User: How can a binder grip a helical surface where greasy side chains lie among charged ones? The target is a bacterial anti-sigma factor antagonist, and the binder is a nanobody.

Target sequence: MNYEVTEENGVTCIKINLKRATVDVVKEFKAFLFDIIDNQQKKKIILDLSNVEFVDSSFLGAVVSGLKKVTSIKGDIKVVELQPPVRAMFELTRLYKVFEIFDNKQDAINSF

Starting nanobody: EVQLVESGGGLVQAGGSLRLSCAASGFTVSDHYIGWYRQAPGKQRVVVASIFSTGNTNYANSVKGRFTISRDNAKNTVYLQMNSLKPEDTAVYYCARGVEVGDDEEWSWGQGTQVTVSS

In silico complex, binder last:
Amino acid sequence: MNYEVTEENGVTCIKINLKRATVDVVKEFKAFLFDIIDNQQKKKIILDLSNVEFVDSSFLGAVVSGLKKVTSIKGDIKVVELQPPVRAMFELTRLYKVFEIFDNKQDAINSF
Amino acid sequence: EVQLVESGGGLVQAGGSLRLSCAASGFTVSDHYIGWYRQAPGKQRVVVASIFSTGNTNYANSVKGRFTISRDNAKNTVYLQMNSLKPEDTAVYYCARGVEVGDDEEWSWGQGTQVTVSS
Repeated sequence: MNYEVTEENGVTCIKINLKRATVDVVKEFKAFLFDIIDNQQKKKIILDLSNVEFVDSSFLGAVVSGLKKVTSIKGDIKVVELQPPVRAMFELTRLYKVFEIFDNKQDAINSF
Repeated sequence: EVQLVESGGGLVQAGGSLRLSCAASGFTVSDHYIGWYRQAPGKQRVVVASIFSTGNTNYANSVKGRFTISRDNAKNTVYLQMNSLKPEDTAVYYCARGVEVGDDEEWSWGQGTQVTVSS
């Protein structure tokens, strides 16, 4: 099961159960994420990357597309539990300027 | 041109089973993300199960182990096998197709089929 969804205090947590989140899963991931935003109207989203060891720019682009979509309905996507290589990619692409990043899920939940 | 038609709903006692069908026309089901959703009276529509173009599946926690999504490409149909039904499963069930258009996703919906589970 590549994606695990839980609800806590009105916040939707999406856990990515992939070691590598790259271009080959972008179509699948976008469909899943957009279903949650478009068809389930979830506005408060946490993306849990704790199991993810590597991302590429295509996957990060899909996350940015999700942020744009959820922002249009006055929501947000927050990112939690980045492993060092993935954190480095957020720094390299300057995505720490667009996403709030937390070391643990509970802090992200409480920030909504 | 694009149509999804749900069928197989009805009245069933708790513990029973139903098989829902989503017959598609105007597109090939195996090329797309297809989901089953349900909407109970007074509640928001929620996802129940989904099948990706790759054949991978995803389930809501409330139905794991009881419901199975599958597809038959020869019949261009997606199924939801619902076992061990509970009164909480009472809802209108919808199927929908997602398709990537540009940087976005477009959705086509069926009209829904009623499932009623009596206690």

Model: It has to cover nonpolar surface while leaving nearby charges with partners or water. Here the target's Ala31, Phe32 and Phe34 lie among Glu28, Lys30, Asp35 and Asp38. Numbering runs sequentially along each chain, not by an antibody scheme. Every structure and effect on binding described here comes from computation rather than experiment.

User: With the starting nanobody as the working design, what does p.Asp31Trp + p.Glu100Lys do?

Model: The pair is predicted to be severely damaging. The binder's Asp31, in CDR1, only grazes target Lys27, while Glu100, in CDR3, forms a salt bridge with target Lys30. The variant has no reliable binding geometry. Setting lysine against lysine plausibly causes repulsion, but the bulky tryptophan could also contribute.

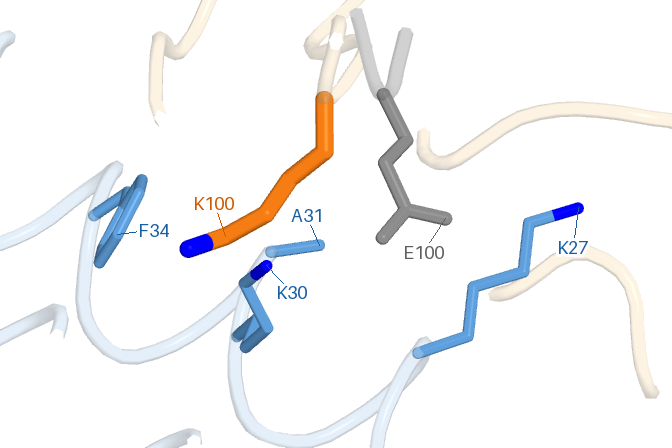
The p.Glu100Lys substitution is overlaid on the earlier pose, with the old side chain gray, the new one orange, and target Lys27, Lys30, Ala31 and Phe34 blue. Dashes in these pictures mark polar contacts in a single prediction; a bond that most other predictions lack is treated as absent in the text.

User: What about p.Thr54His in CDR2?

Model: It is predicted to be tolerated, with no real change. Threonine's hydrogen bond to target Glu28 gives way to histidine packing there, and binder Asn56 also loses its bond to Glu28. The packing may offset those losses. The working design keeps Thr54.

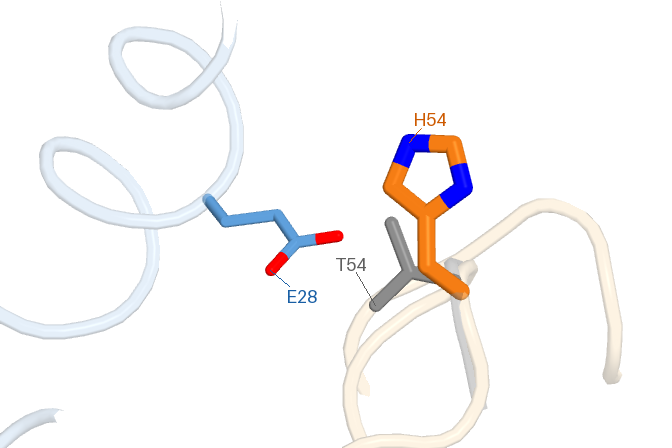
The p.Thr54His substitution is shown beside target Glu28.

User: How does p.Tyr33Ala + p.Tyr59Leu fare?

Model: This trial is predicted to be severely damaging. In CDR1, binder Tyr33 lies against target Ala31, Phe32 and Asp35 and hydrogen-bonds to that aspartate, whereas Tyr59 in CDR2 just brushes target Met1. The variant cannot be placed with confidence. Losing Tyr33 is the likelier cause, although the pair does not isolate it.

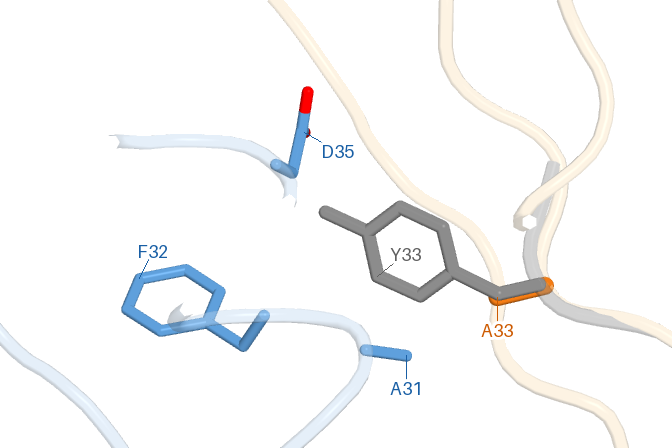
The p.Tyr33Ala substitution is overlaid on the earlier pose near target Ala31, Phe32 and Asp35.

User: And p.Asn58Leu + p.Gly102Asp?

Model: Together they are predicted to be highly damaging. Binder Asn58, in CDR2, rests against target Met1 and Phe32, and Gly102, in CDR3, hardly reaches target Lys30. No dependable pose emerges to explain the result. The loop may need glycine's flexibility, but that is conjecture.

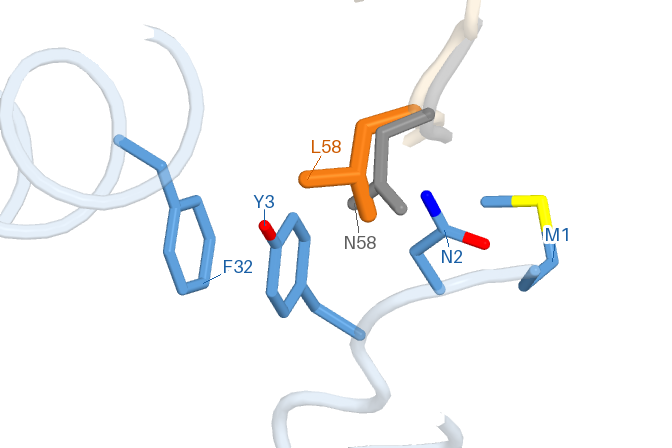
The p.Asn58Leu substitution appears with target Met1, Asn2, Tyr3 and Phe32.

User: What happens with p.Tyr33Phe + p.Asn58Trp?

Model: A severely damaging effect is predicted. Phenylalanine lacks the hydroxyl that lets binder Tyr33 bond to target Asp35, and tryptophan may crowd the space beside target Met1 and Phe32. Either could be responsible, and the complex is too uncertain to reveal new contacts.

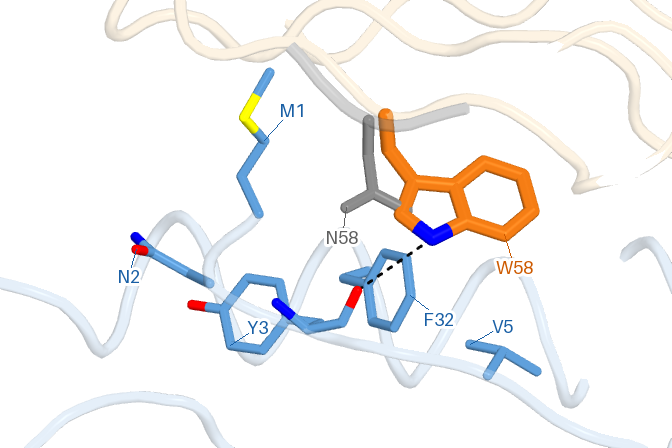
The p.Asn58Trp substitution appears with target Met1, Tyr3, Val5 and Phe32.

User: What does p.Tyr33Asn + p.Gly102Glu do?

Model: It too is predicted to be highly damaging. The binder gives up the ring covering target Ala31 and Phe32, and its CDR3 trades a glycine for another acid. No trustworthy pose results, and the two effects cannot be separated. The working design remains the starting sequence.

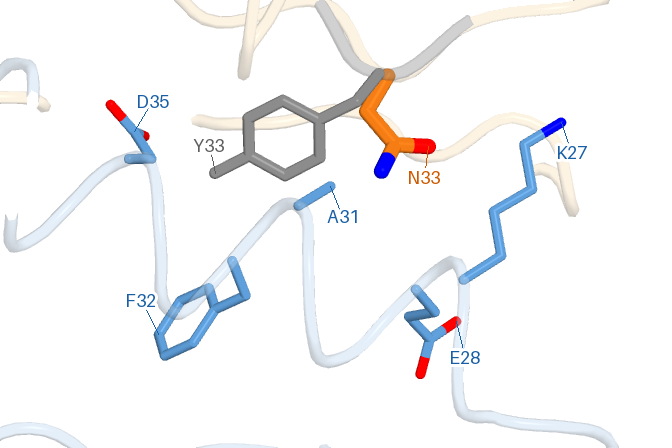
The p.Tyr33Asn substitution is overlaid on the earlier pose near target Glu28, Ala31, Phe32 and Asp35.

User: How about p.Asn58Ile + p.Glu105His?

Model: This pair is predicted to be advantageous, and both enter the working design. Binder Ile58 keeps asparagine's contact with target Phe32, though not Met1. In CDR3, His105 covers target Ala31 and Phe34 as glutamate did, and adds Lys30. Elsewhere, binder Asn56 loses its bond to target Glu28, and binder Lys64 leaves target Met1. Less polar side chains probably suit these greasy spots, but neither substitution can take sole credit.

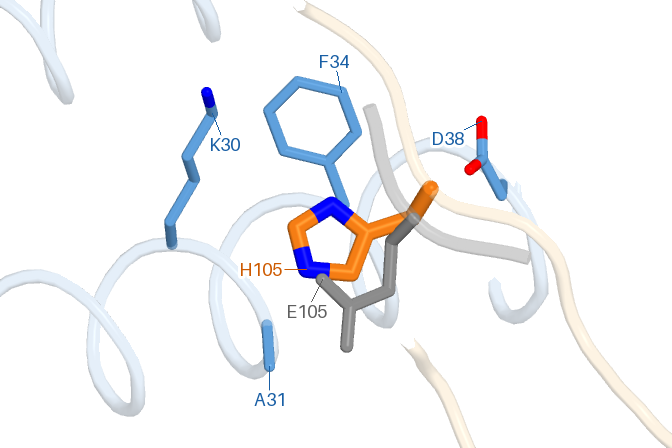
The p.Glu105His substitution is shown with target Lys30, Ala31, Phe34 and Asp38.

User: What comes of p.Asp103Glu in CDR3?

Model: The longer acid is predicted to be tolerated, making little difference. In the working design, Asp103 only skims target Lys30, Phe34 and Ser65, and glutamate does the same. Aspartate stays.

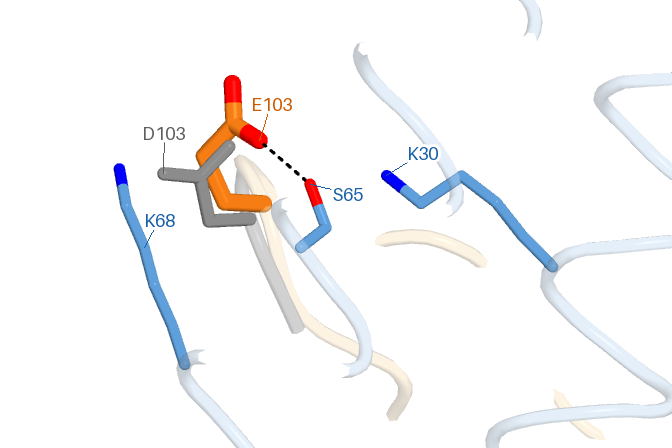
The p.Asp103Glu substitution is shown with target Lys30, Ser65 and Lys68.

User: And p.Ile58Ser?

Model: Serine is predicted to be tolerated, with no clear gain or loss. Isoleucine's packing against target Phe32 dwindles to glancing contact with Met1, Tyr3 and Phe32, while binder Asn56 regains its bond to target Glu28. A hydrophobic side chain therefore seems optional here, though Ile58 is retained.

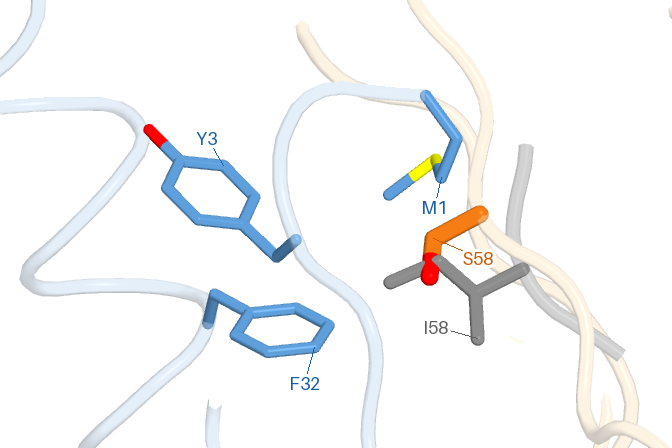
The p.Ile58Ser substitution appears beside target Met1, Tyr3 and Phe32.

User: What does p.Phe52Ile do in CDR2?

Model: It is predicted to be damaging. Binder Phe52 spans target Tyr3, Glu28 and Phe32, whereas isoleucine keeps only Glu28. Binder Ile58 picks up target Tyr3, but that apparently cannot replace a ring nestled against two aromatic neighbours. Phe52 stays.

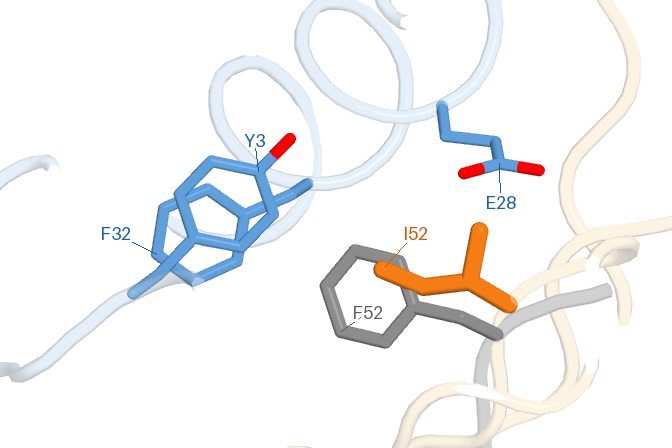
The p.Phe52Ile substitution appears beside target Tyr3, Glu28 and Phe32.

User: How does p.Tyr33Thr fare?

Model: Threonine is predicted to be damaging. It still touches target Ala31 but loses Phe32 and Asp35, including the hydrogen bond. Nearby, target Tyr3 passes from binder Phe52 to Ile58, and binder Asn56 bonds to target Glu28. The inference is that a hydroxyl is insufficient without the ring's reach and surface.

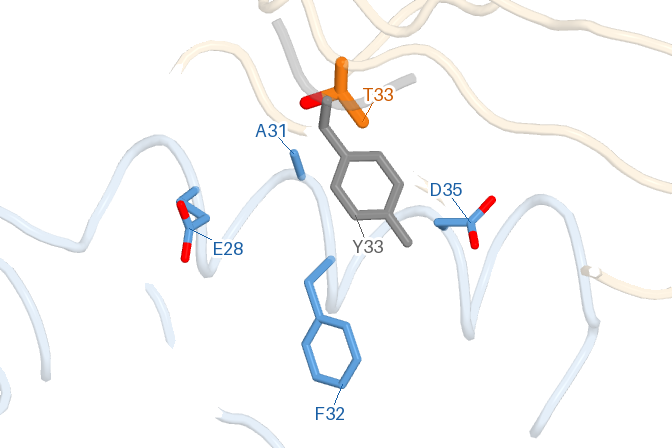
The p.Tyr33Thr substitution is shown with target Glu28, Ala31, Phe32 and Asp35.

User: What about p.Phe52Tyr + p.Asp103Val?

Model: The combination is predicted to be tolerated, about level with the working design, and is not adopted. Binder Tyr52 keeps target Glu28 and Phe32 and exchanges Tyr3 for Ala31, while binder Val103 stays as peripheral as the aspartate. Binder Tyr33 loses its packing against target Phe32 and its bond to Asp35. Possibly in compensation, binder Asp31, Tyr37 and Asn56 gain hydrogen bonds to target Lys27, Asn39 and Glu28, respectively.

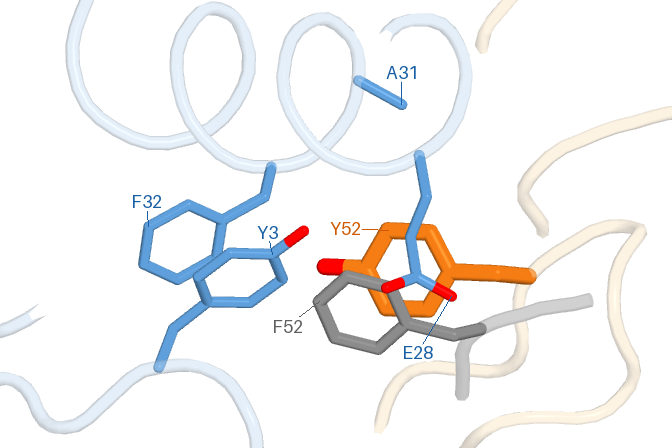
The p.Phe52Tyr substitution is shown with target Tyr3, Glu28, Ala31 and Phe32.

User: And p.Tyr33Gly?

Model: Glycine is predicted to be severely damaging. It removes the whole side chain that meets target Ala31, Phe32 and Asp35, and no credible complex remains. This lone substitution shows how much the position matters, though added backbone flexibility may compound the lost contacts.

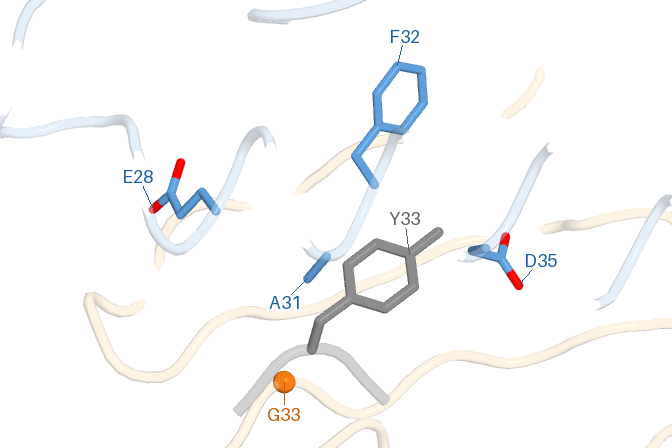
The p.Tyr33Gly substitution appears with target Glu28, Ala31, Phe32 and Asp35.

User: What happens with p.His105Tyr?

Model: Tyrosine is predicted to be advantageous and joins the working design. It preserves histidine's packing against target Lys30, Ala31 and Phe34 and adds a hydrogen bond to the Ala31 backbone. The backbone of binder Asp31 also bonds to target Lys27. These extra bonds plausibly explain the gain.

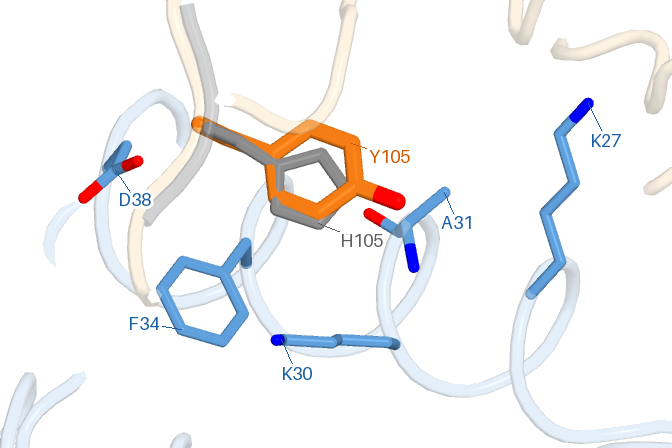
The p.His105Tyr substitution appears with target Lys27, Lys30, Ala31 and Phe34.

User: What does p.Ile58Leu + p.Tyr105Leu do?

Model: An advantageous effect is predicted, and both leucines are carried forward. Binder Ile58 by now touches target Met1, Tyr3 and Phe32, while Leu58 touches only Phe32. Binder Leu105 keeps target Ala31 and Phe34 but drops Lys30 and the backbone bond.

Elsewhere, binder Ser53 gains two hydrogen bonds to target Glu28 as binder Thr54 loses one, and the backbone of binder Asp103 bonds to target Lys30. Binder Asp31 loses its bond to target Lys27, and binder Glu100 its packing against target Lys30. The leucines' own contacts do not explain the gain, which may reflect better seating of the loops.

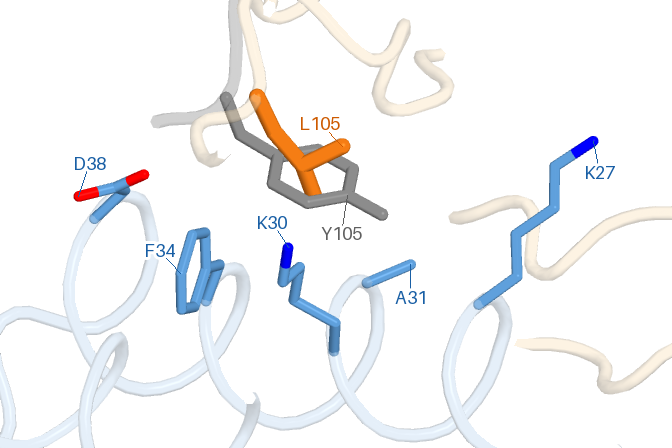
The p.Tyr105Leu substitution is shown with target Lys30, Ala31, Phe34 and Asp38.

User: How about p.Leu105Tyr on its own?

Model: The reversal is predicted to be damaging. Tyrosine recovers its contact with target Lys30 and its bond to the Ala31 backbone. Binder Glu100 forms a salt bridge with target Lys30, and binder Asn56 bonds to target Glu28. However, binder Ser53 loses both bonds to Glu28, and binder Phe52 leaves target Tyr3. With Leu58 present, leucine is thus preferred at 105, perhaps because the larger ring shifts how CDR2 sits.

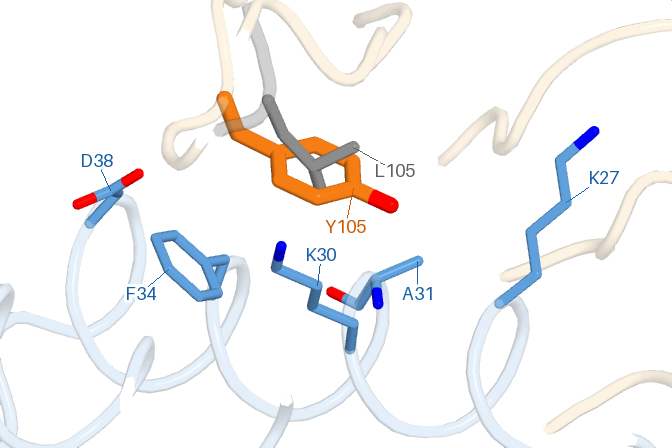
The p.Leu105Tyr substitution is shown with target Lys30, Ala31, Phe34 and Asp38.

User: And p.Leu105Ser?

Model: Serine is predicted to be severely damaging. It touches target Phe34 but no longer Ala31. Binder Trp107 also comes off target Phe34, and binder Tyr37 off target Asn39. Binder Glu100 and Asp103 gain salt bridges to target Lys30, the latter in place of a backbone bond, yet these apparently cannot make up for lost nonpolar packing. Leu105 stays.

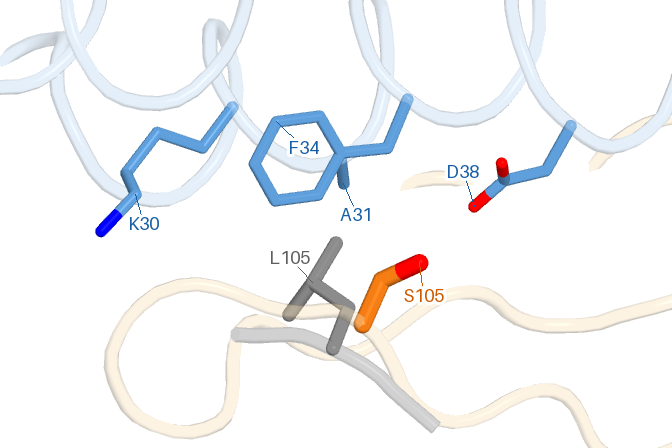
The p.Leu105Ser substitution appears with target Lys30, Ala31, Phe34 and Asp38.

User: Which design comes out best overall?

Model: The one carrying p.Asn58Leu + p.Glu105Leu relative to the start. It is predicted to bind far better than the starting nanobody, with a confidently modelled interface.

Final design: EVQLVESGGGLVQAGGSLRLSCAASGFTVSDHYIGWYRQAPGKQRVVVASIFSTGNTLYANSVKGRFTISRDNAKNTVYLQMNSLKPEDTAVYYCARGVEVGDDLEWSWGQGTQVTVSS

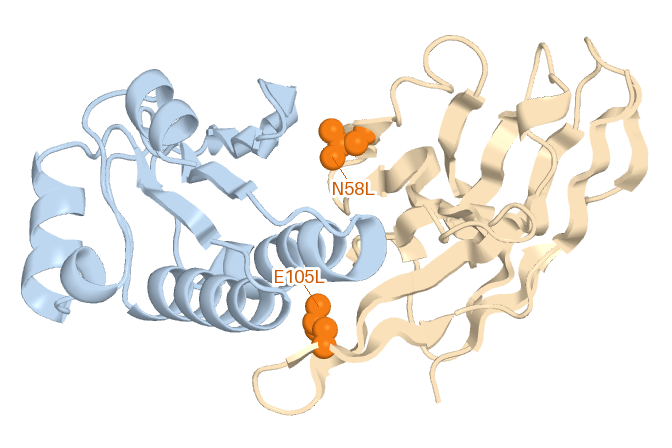
The whole final complex shows the target in pale blue and the binder in pale orange, with the side chains that differ from the start as orange spheres.

User: What does this target want from a binder?

Model: The predictions favor covering target Ala31, Phe32 and Phe34 while offering hydrogen bonds to the neighbouring acids. On the binder, that means tyrosine at 33 for both packing and a bond to target Asp35, an aromatic ring at 52, and leucine at 105. Position 58 seems more permissive, and leucine's separate contribution there is unknown. In the final model, binder Tyr37 and Trp107 bond to target Asp35 and Asp38, binder Ser53 to target Glu28, and binder Asp104 pairs with target Lys69, although no trial varies them.

The predictions disfavor shrinking binder Tyr33, replacing the ring at 52 with isoleucine, or putting serine at 105. Lysine at 100 and acids at 102 are suspect, but appear only in paired substitutions. Overall, they favor a well-fitted nonpolar core over extra salt bridges at its edge.